# Minibinder mutations against a chromosome segregation ATPase

The target is a chromosome segregation ATPase from Pseudomonadota.

Target sequence, possibly a single domain: MLNENEHERDANLKAHLKALHRHLQETDNVDPELETLLRQLDGDIDRALARHAENELDENTYGLSSRTQELAARFDANHPTFSAGLRQLGNMLSNMGI

Starting binder sequence: SRRRLREGKKKLEEVGRELAKEVKGLPAFTFTDDEFVDLYFGHIDEDDPEDAIMIVNHAVNYLEQNASEEQKPLLEKFKEAAEEYKEALRAN

This is the structural model for those sequences.
Amino acid sequence: MLNENEHERDANLKAHLKALHRHLQETDNVDPELETLLRQLDGDIDRALARHAENELDENTYGLSSRTQELAARFDANHPTFSAGLRQLGNMLSNMGI
Amino acid sequence: SRRRLREGKKKLEEVGRELAKEVKGLPAFTFTDDEFVDLYFGHIDEDDPEDAIMIVNHAVNYLEQNASEEQKPLLEKFKEAAEEYKEALRAN
């Protein structure tokens, strides 16, 4: 069961993801490989948030912060704002232990 | 109401940019002021006020988490601008 602080943290993470999705939808010329990796990451985050709400984590959800930071570096050259948004997402995931 | 949205967004971006410059370089703040404004406000869909308000609220929470005591007056100014913009969104 989530306490109020954990609920607010999850809500902030979801809002940040929405800002990233909005930004990506209006970004042209994203490498298809990066889009695929981002979709995989997004799905893994959704699963991690569901398990976090149930207070259960497994090995499949660990390392999301590191994967997010690595993906952010791939966007840095051509999409610096999106890359910065992914780094912040990685920081938020790290604070959650995932 | 479109003038109110434009003026409110402009004010929010101006104060947000100023505050982002003040928090730049803190361990939890990785944006330049231009990146902050572009990410949070550059792609807001004002015809979807619920989503827009959610993003504005997140921008407020992000800056609030990173502002020091010295930056509290500027944070309050940003929060006031955010409330005005959200009111304009609801009226749109």

All structures and binding effects here are computed predictions, not measurements.

## M54->A

What happens when binder M54, which rests against target A15 from helix 3, shrinks to alanine?

The mutation is predicted to diminish binding. No reliable pose emerges, but alanine is probably too short to cover the same surface.

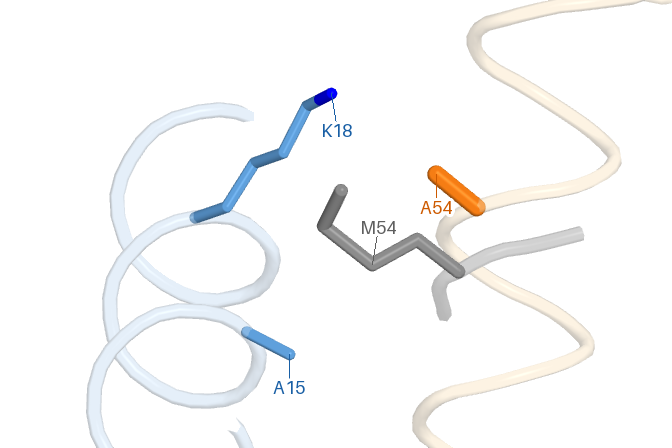
M54->A beside target A15 and K18, with the old side chain gray, the new one orange and target residues blue. Throughout, dashed lines are the polar contacts of just the one model drawn; the discussion ignores those that don't recur across predictions.

## H43->D

Binder loop residue H43 lies against target R22, H23 and E26, hydrogen bonding to the latter two. Can aspartate take its place?

The predicted effect is strongly negative. The bound arrangement is uncertain, though losing the ring may cost packing, and target E26 may repel the new charge.

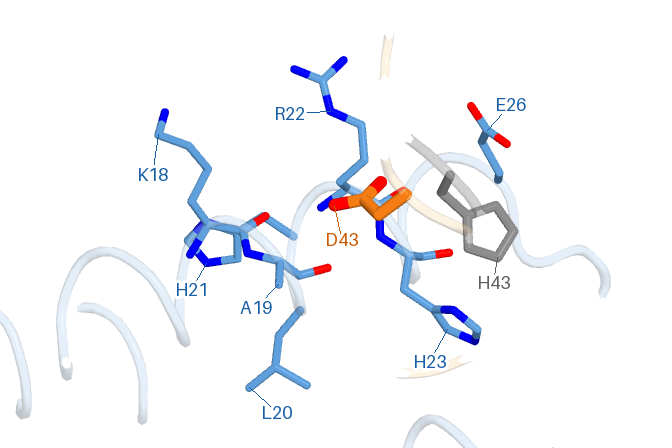
H43->D laid onto the parent's pose, near target R22, H23 and E26.

## D45->G

How does glycine fare in place of binder D45, a loop residue that grazes target R22?

It is predicted to destabilize the complex. With no dependable structure, one can only infer that a negative charge near that arginine is useful.

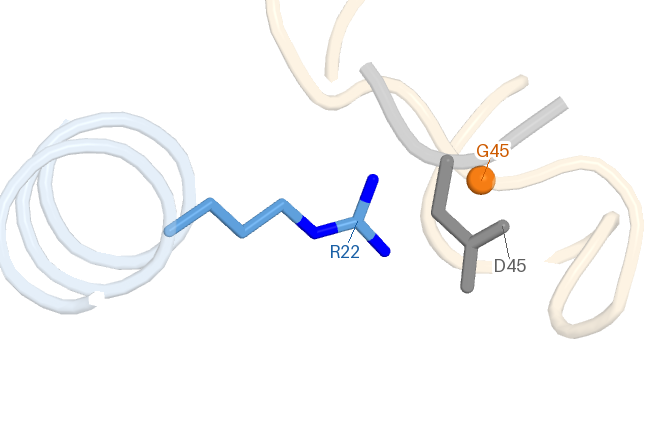
D45->G beside target R22.

## E35->Q

In helix 2, binder E35 leans on target T81. What does its neutral counterpart, glutamine, do?

Glutamine is predicted to boost binding greatly, and this design becomes the parent. Q35 still leans on target T81, so the contacts do not explain the gain. An amide of the same length may be easier to shield from water than a charged carboxylate.

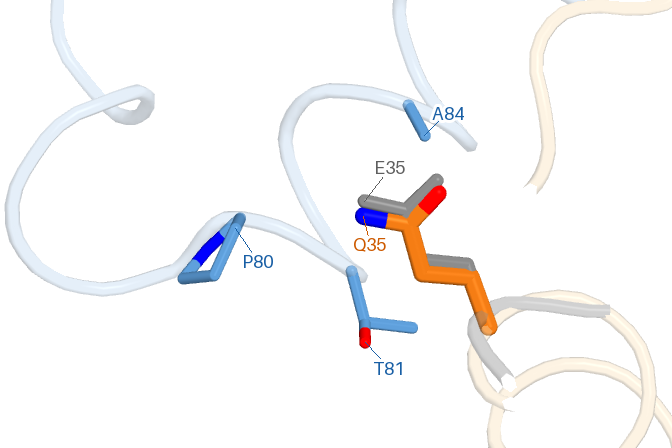
E35->Q with target P80, T81 and A84.

## H43->Q

In the new parent, binder H43 meets target R22, H23 and E26 and hydrogen bonds to E26. Does glutamine suit this spot?

The design is predicted to bind far more weakly, and its pose is unresolved. Glutamine can also form hydrogen bonds, which suggests that polarity alone cannot replace the ring.

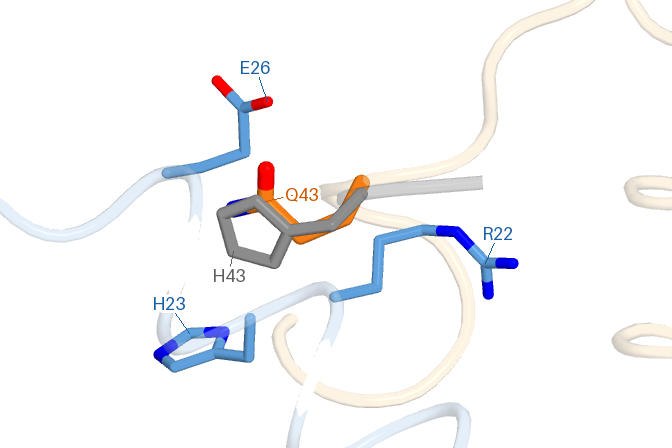
H43->Q with target R22, H23 and E26.

## Y40->I

What if binder Y40, a helix 2 residue just brushing target H16, becomes isoleucine?

A large destabilization is predicted, with no trustworthy pose. So light a contact does not account for this; the aromatic ring may help support the binder's own fold.

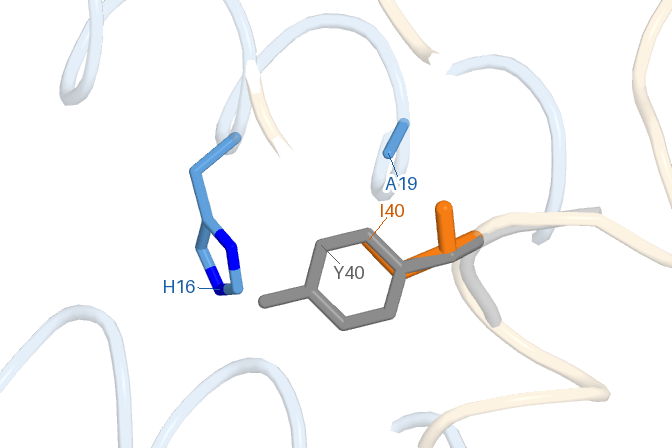
Y40->I near target H16 and A19.

## Q35->N

Binder Q35 sits against target T81. What comes of shortening it to asparagine?

Predicted binding diminishes sharply. The new contacts are uncertain, but since the amide remains, glutamine's extra reach probably matters as well as its neutrality.

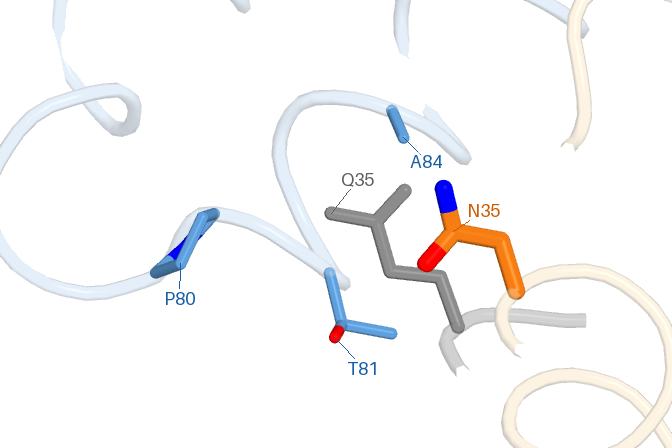
Q35->N with target P80, T81 and A84.

## H43->M

Could methionine stand in for binder H43, which contacts target R22 and H23 and hydrogen bonds to target E26?

This mutation is predicted to destabilize the complex severely. The binder cannot be placed with confidence; a flexible, nonpolar chain may be a poor match for a site that holds a flat, polar ring.

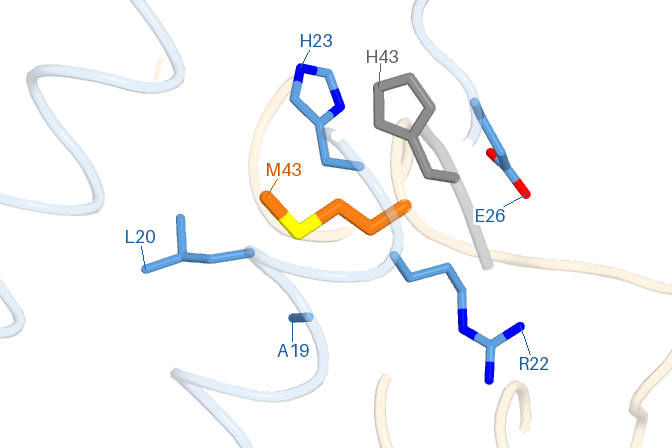
H43->M among target A19, L20, R22, H23 and E26.

## D38->Y

From helix 2, binder D38 hydrogen bonds to target H23 and touches target T81. How does tyrosine compare?

Its predicted effect is very negative, and no clear binding mode appears. The bulky ring probably forfeits the short aspartate's hydrogen bond and may crowd the site.

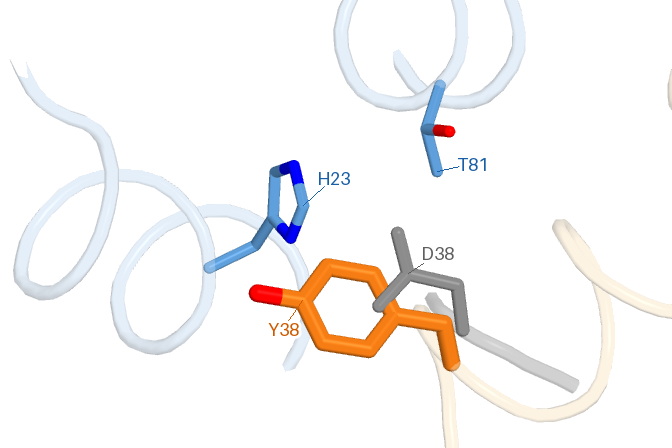
D38->Y with target H23 and T81.

## H58->F

Binder H58, in helix 3, nestles against target A15, H16 and M92 and hydrogen bonds to H16. What does phenylalanine change?

It is predicted to diminish binding. F58 keeps those neighbors and adds target N12, but makes no hydrogen bond, while target A19 trades contact with binder L39 for binder Y40. The missing polar bond likely outweighs the added packing.

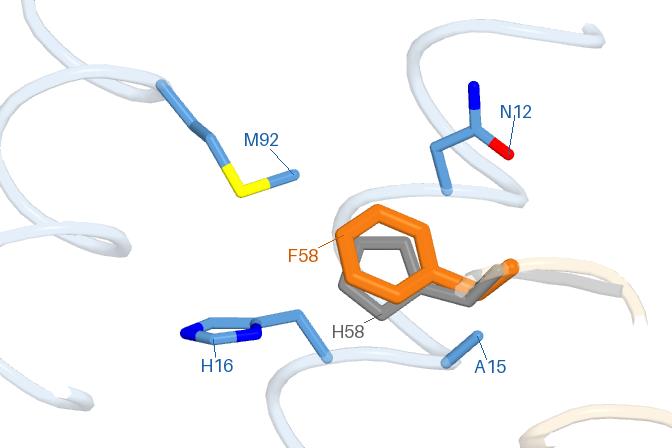
H58->F among target N12, A15, H16 and M92.

## D45->L

What follows when leucine replaces binder D45, in faint contact with target R22?

The complex is predicted to be much less stable. L45 also only skims that arginine, and binder H43 loses its hydrogen bond to target E26. As with glycine, removing the charge may weaken attraction to the target and unsettle the loop.

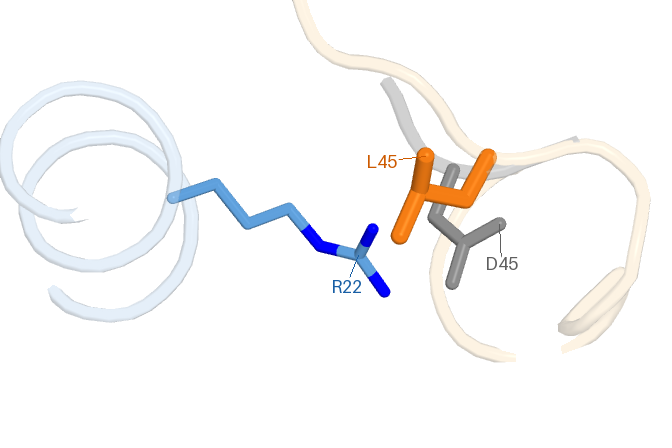
D45->L beside target R22.

## H58->Y

How does tyrosine do in place of binder H58, with its packing against target A15, H16 and M92 and its hydrogen bond to H16?

Predicted binding is essentially unchanged, so the parent stays. Y58 packs as phenylalanine does but also hydrogen bonds to target Q88, and binder Y40 again reaches target A19. This suggests that the position suits a ring able to make a polar bond.

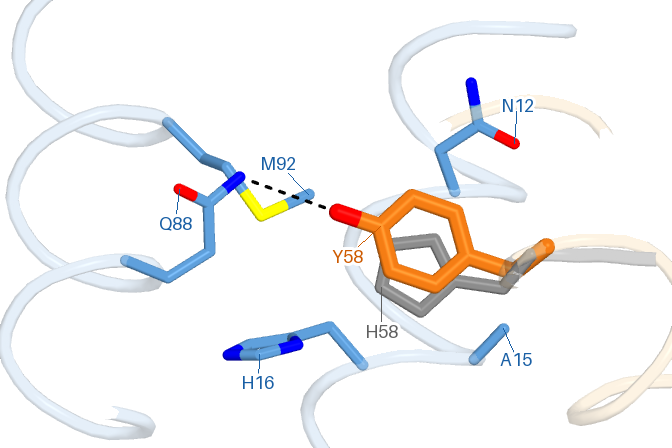
H58->Y among target N12, A15, H16, Q88 and M92.

## M54->W

In the current parent, binder M54 lies across target A15 and K18. What does tryptophan bring?

A steep drop in binding is predicted. W54 touches the same residues, so the contacts leave the cause open. Taken with alanine, the result hints that a flexible, medium-sized chain fits best.

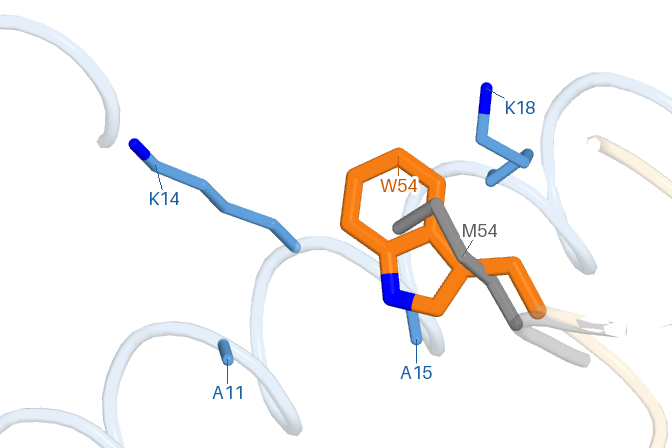
M54->W with target A11, K14, A15 and K18.

## Y40->A

Binder Y40 makes only glancing contact with target H16. What if it is trimmed to alanine?

The mutation is predicted to destabilize the complex greatly. No pose is convincing, but the similar result with isoleucine points to a role for tyrosine that aliphatic side chains do not fill.

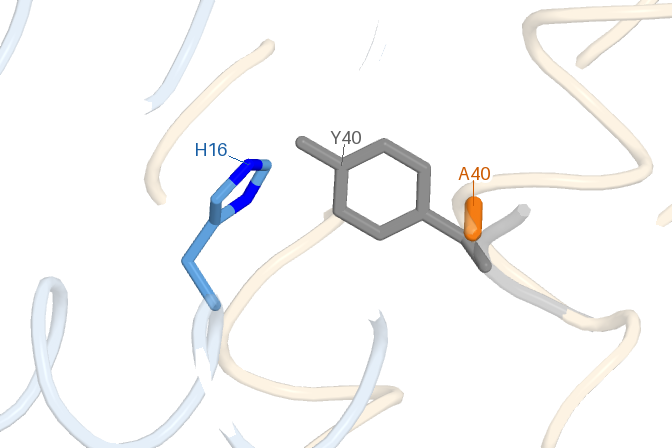
Y40->A laid onto the parent's pose, beside target H16.

## Y62->L

Binder Y62 presses on target Q88 from helix 3. What is the effect of leucine here?

The predicted effect is strongly positive, and this design, which retains Q35, becomes the parent. L62 still contacts target Q88, which now hydrogen bonds to the backbone of binder A28 and T30. Binder Y40 also gains contact with target A19. The smaller side chain may leave room for the target's glutamine to engage the binder loop.

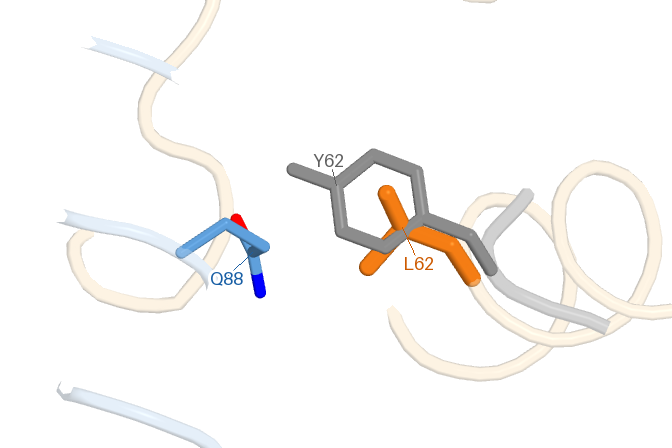
Y62->L beside target Q88.

## I55->V

Does it matter if binder I55, set against target K18 and A19 from helix 3, becomes valine?

The predicted effect is about neutral, and the parent keeps isoleucine. V55 scarcely reaches target A15 and A19, so close packing here seems to contribute little.

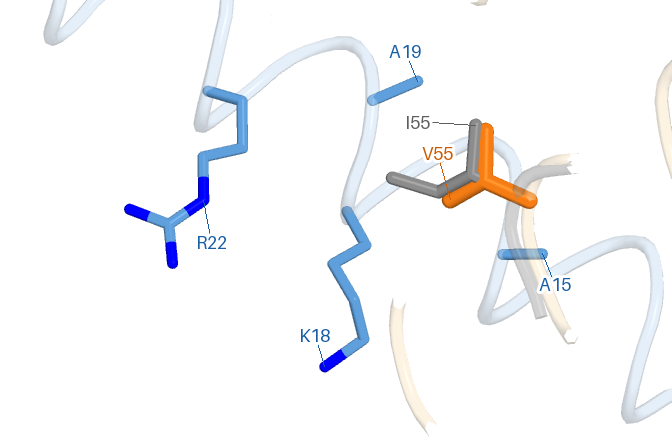
I55->V with target A15, K18, A19 and R22.

## H43->I

In this parent, binder H43 touches target R22, H23 and E26 without hydrogen bonds. Can isoleucine fill that role?

It is predicted to diminish binding drastically. I43 contacts target A19, R22 and H23, with a backbone hydrogen bond to R22, but no longer reaches E26. Binder T30 loses its hydrogen bonds to target Q88, and binder Y40 its packing against target A19. Given all the replacements here, histidine's shape probably helps seat the wider interface.

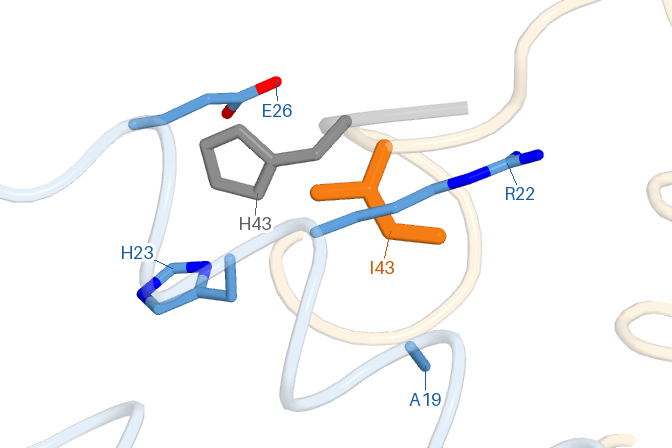
H43->I with target A19, R22, H23 and E26.

## The resulting design

The highest-ranked design carries E35->Q + Y62->L and is predicted to bind far better than the starting binder.

Its sequence: SRRRLREGKKKLEEVGRELAKEVKGLPAFTFTDDQFVDLYFGHIDEDDPEDAIMIVNHAVNLLEQNASEEQKPLLEKFKEAAEEYKEALRAN

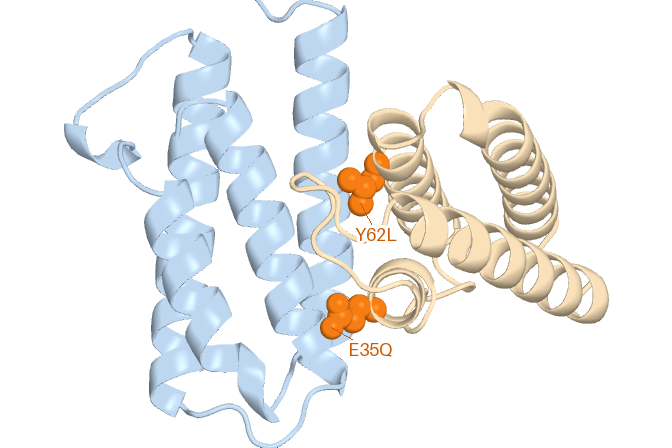
The whole final complex, with the target pale blue, the binder pale orange and the side chains from E35->Q + Y62->L as orange spheres.

## What does this target want from a binder?

The predictions favor a neutral amide with glutamine's reach at binder position 35, against target T81. At binder position 62 they favor leucine over tyrosine, apparently letting target Q88 bond to the loop holding binder A28 and T30.

Around target R22, H23 and E26, they favor histidine at binder position 43 and aspartates at 38 and 45. In the final model, binder D45, D48 and D51 all form salt bridges with target R22.

Along target A15, H16, K18 and A19, the preferred binder residues are tyrosine at 40, which hydrogen bonds to target H16 in the final model, methionine at 54, and a hydrogen-bonding ring, histidine or tyrosine, at 58. Position 55 accepts isoleucine or valine.

On the binder, the predictions argue against replacing H43, removing the ring at 40 or the charge at 45, putting an acid or a shorter amide at 35, adding tyrosine's bulk at 38, using a purely nonpolar ring at 58, and making 54 very small or very large.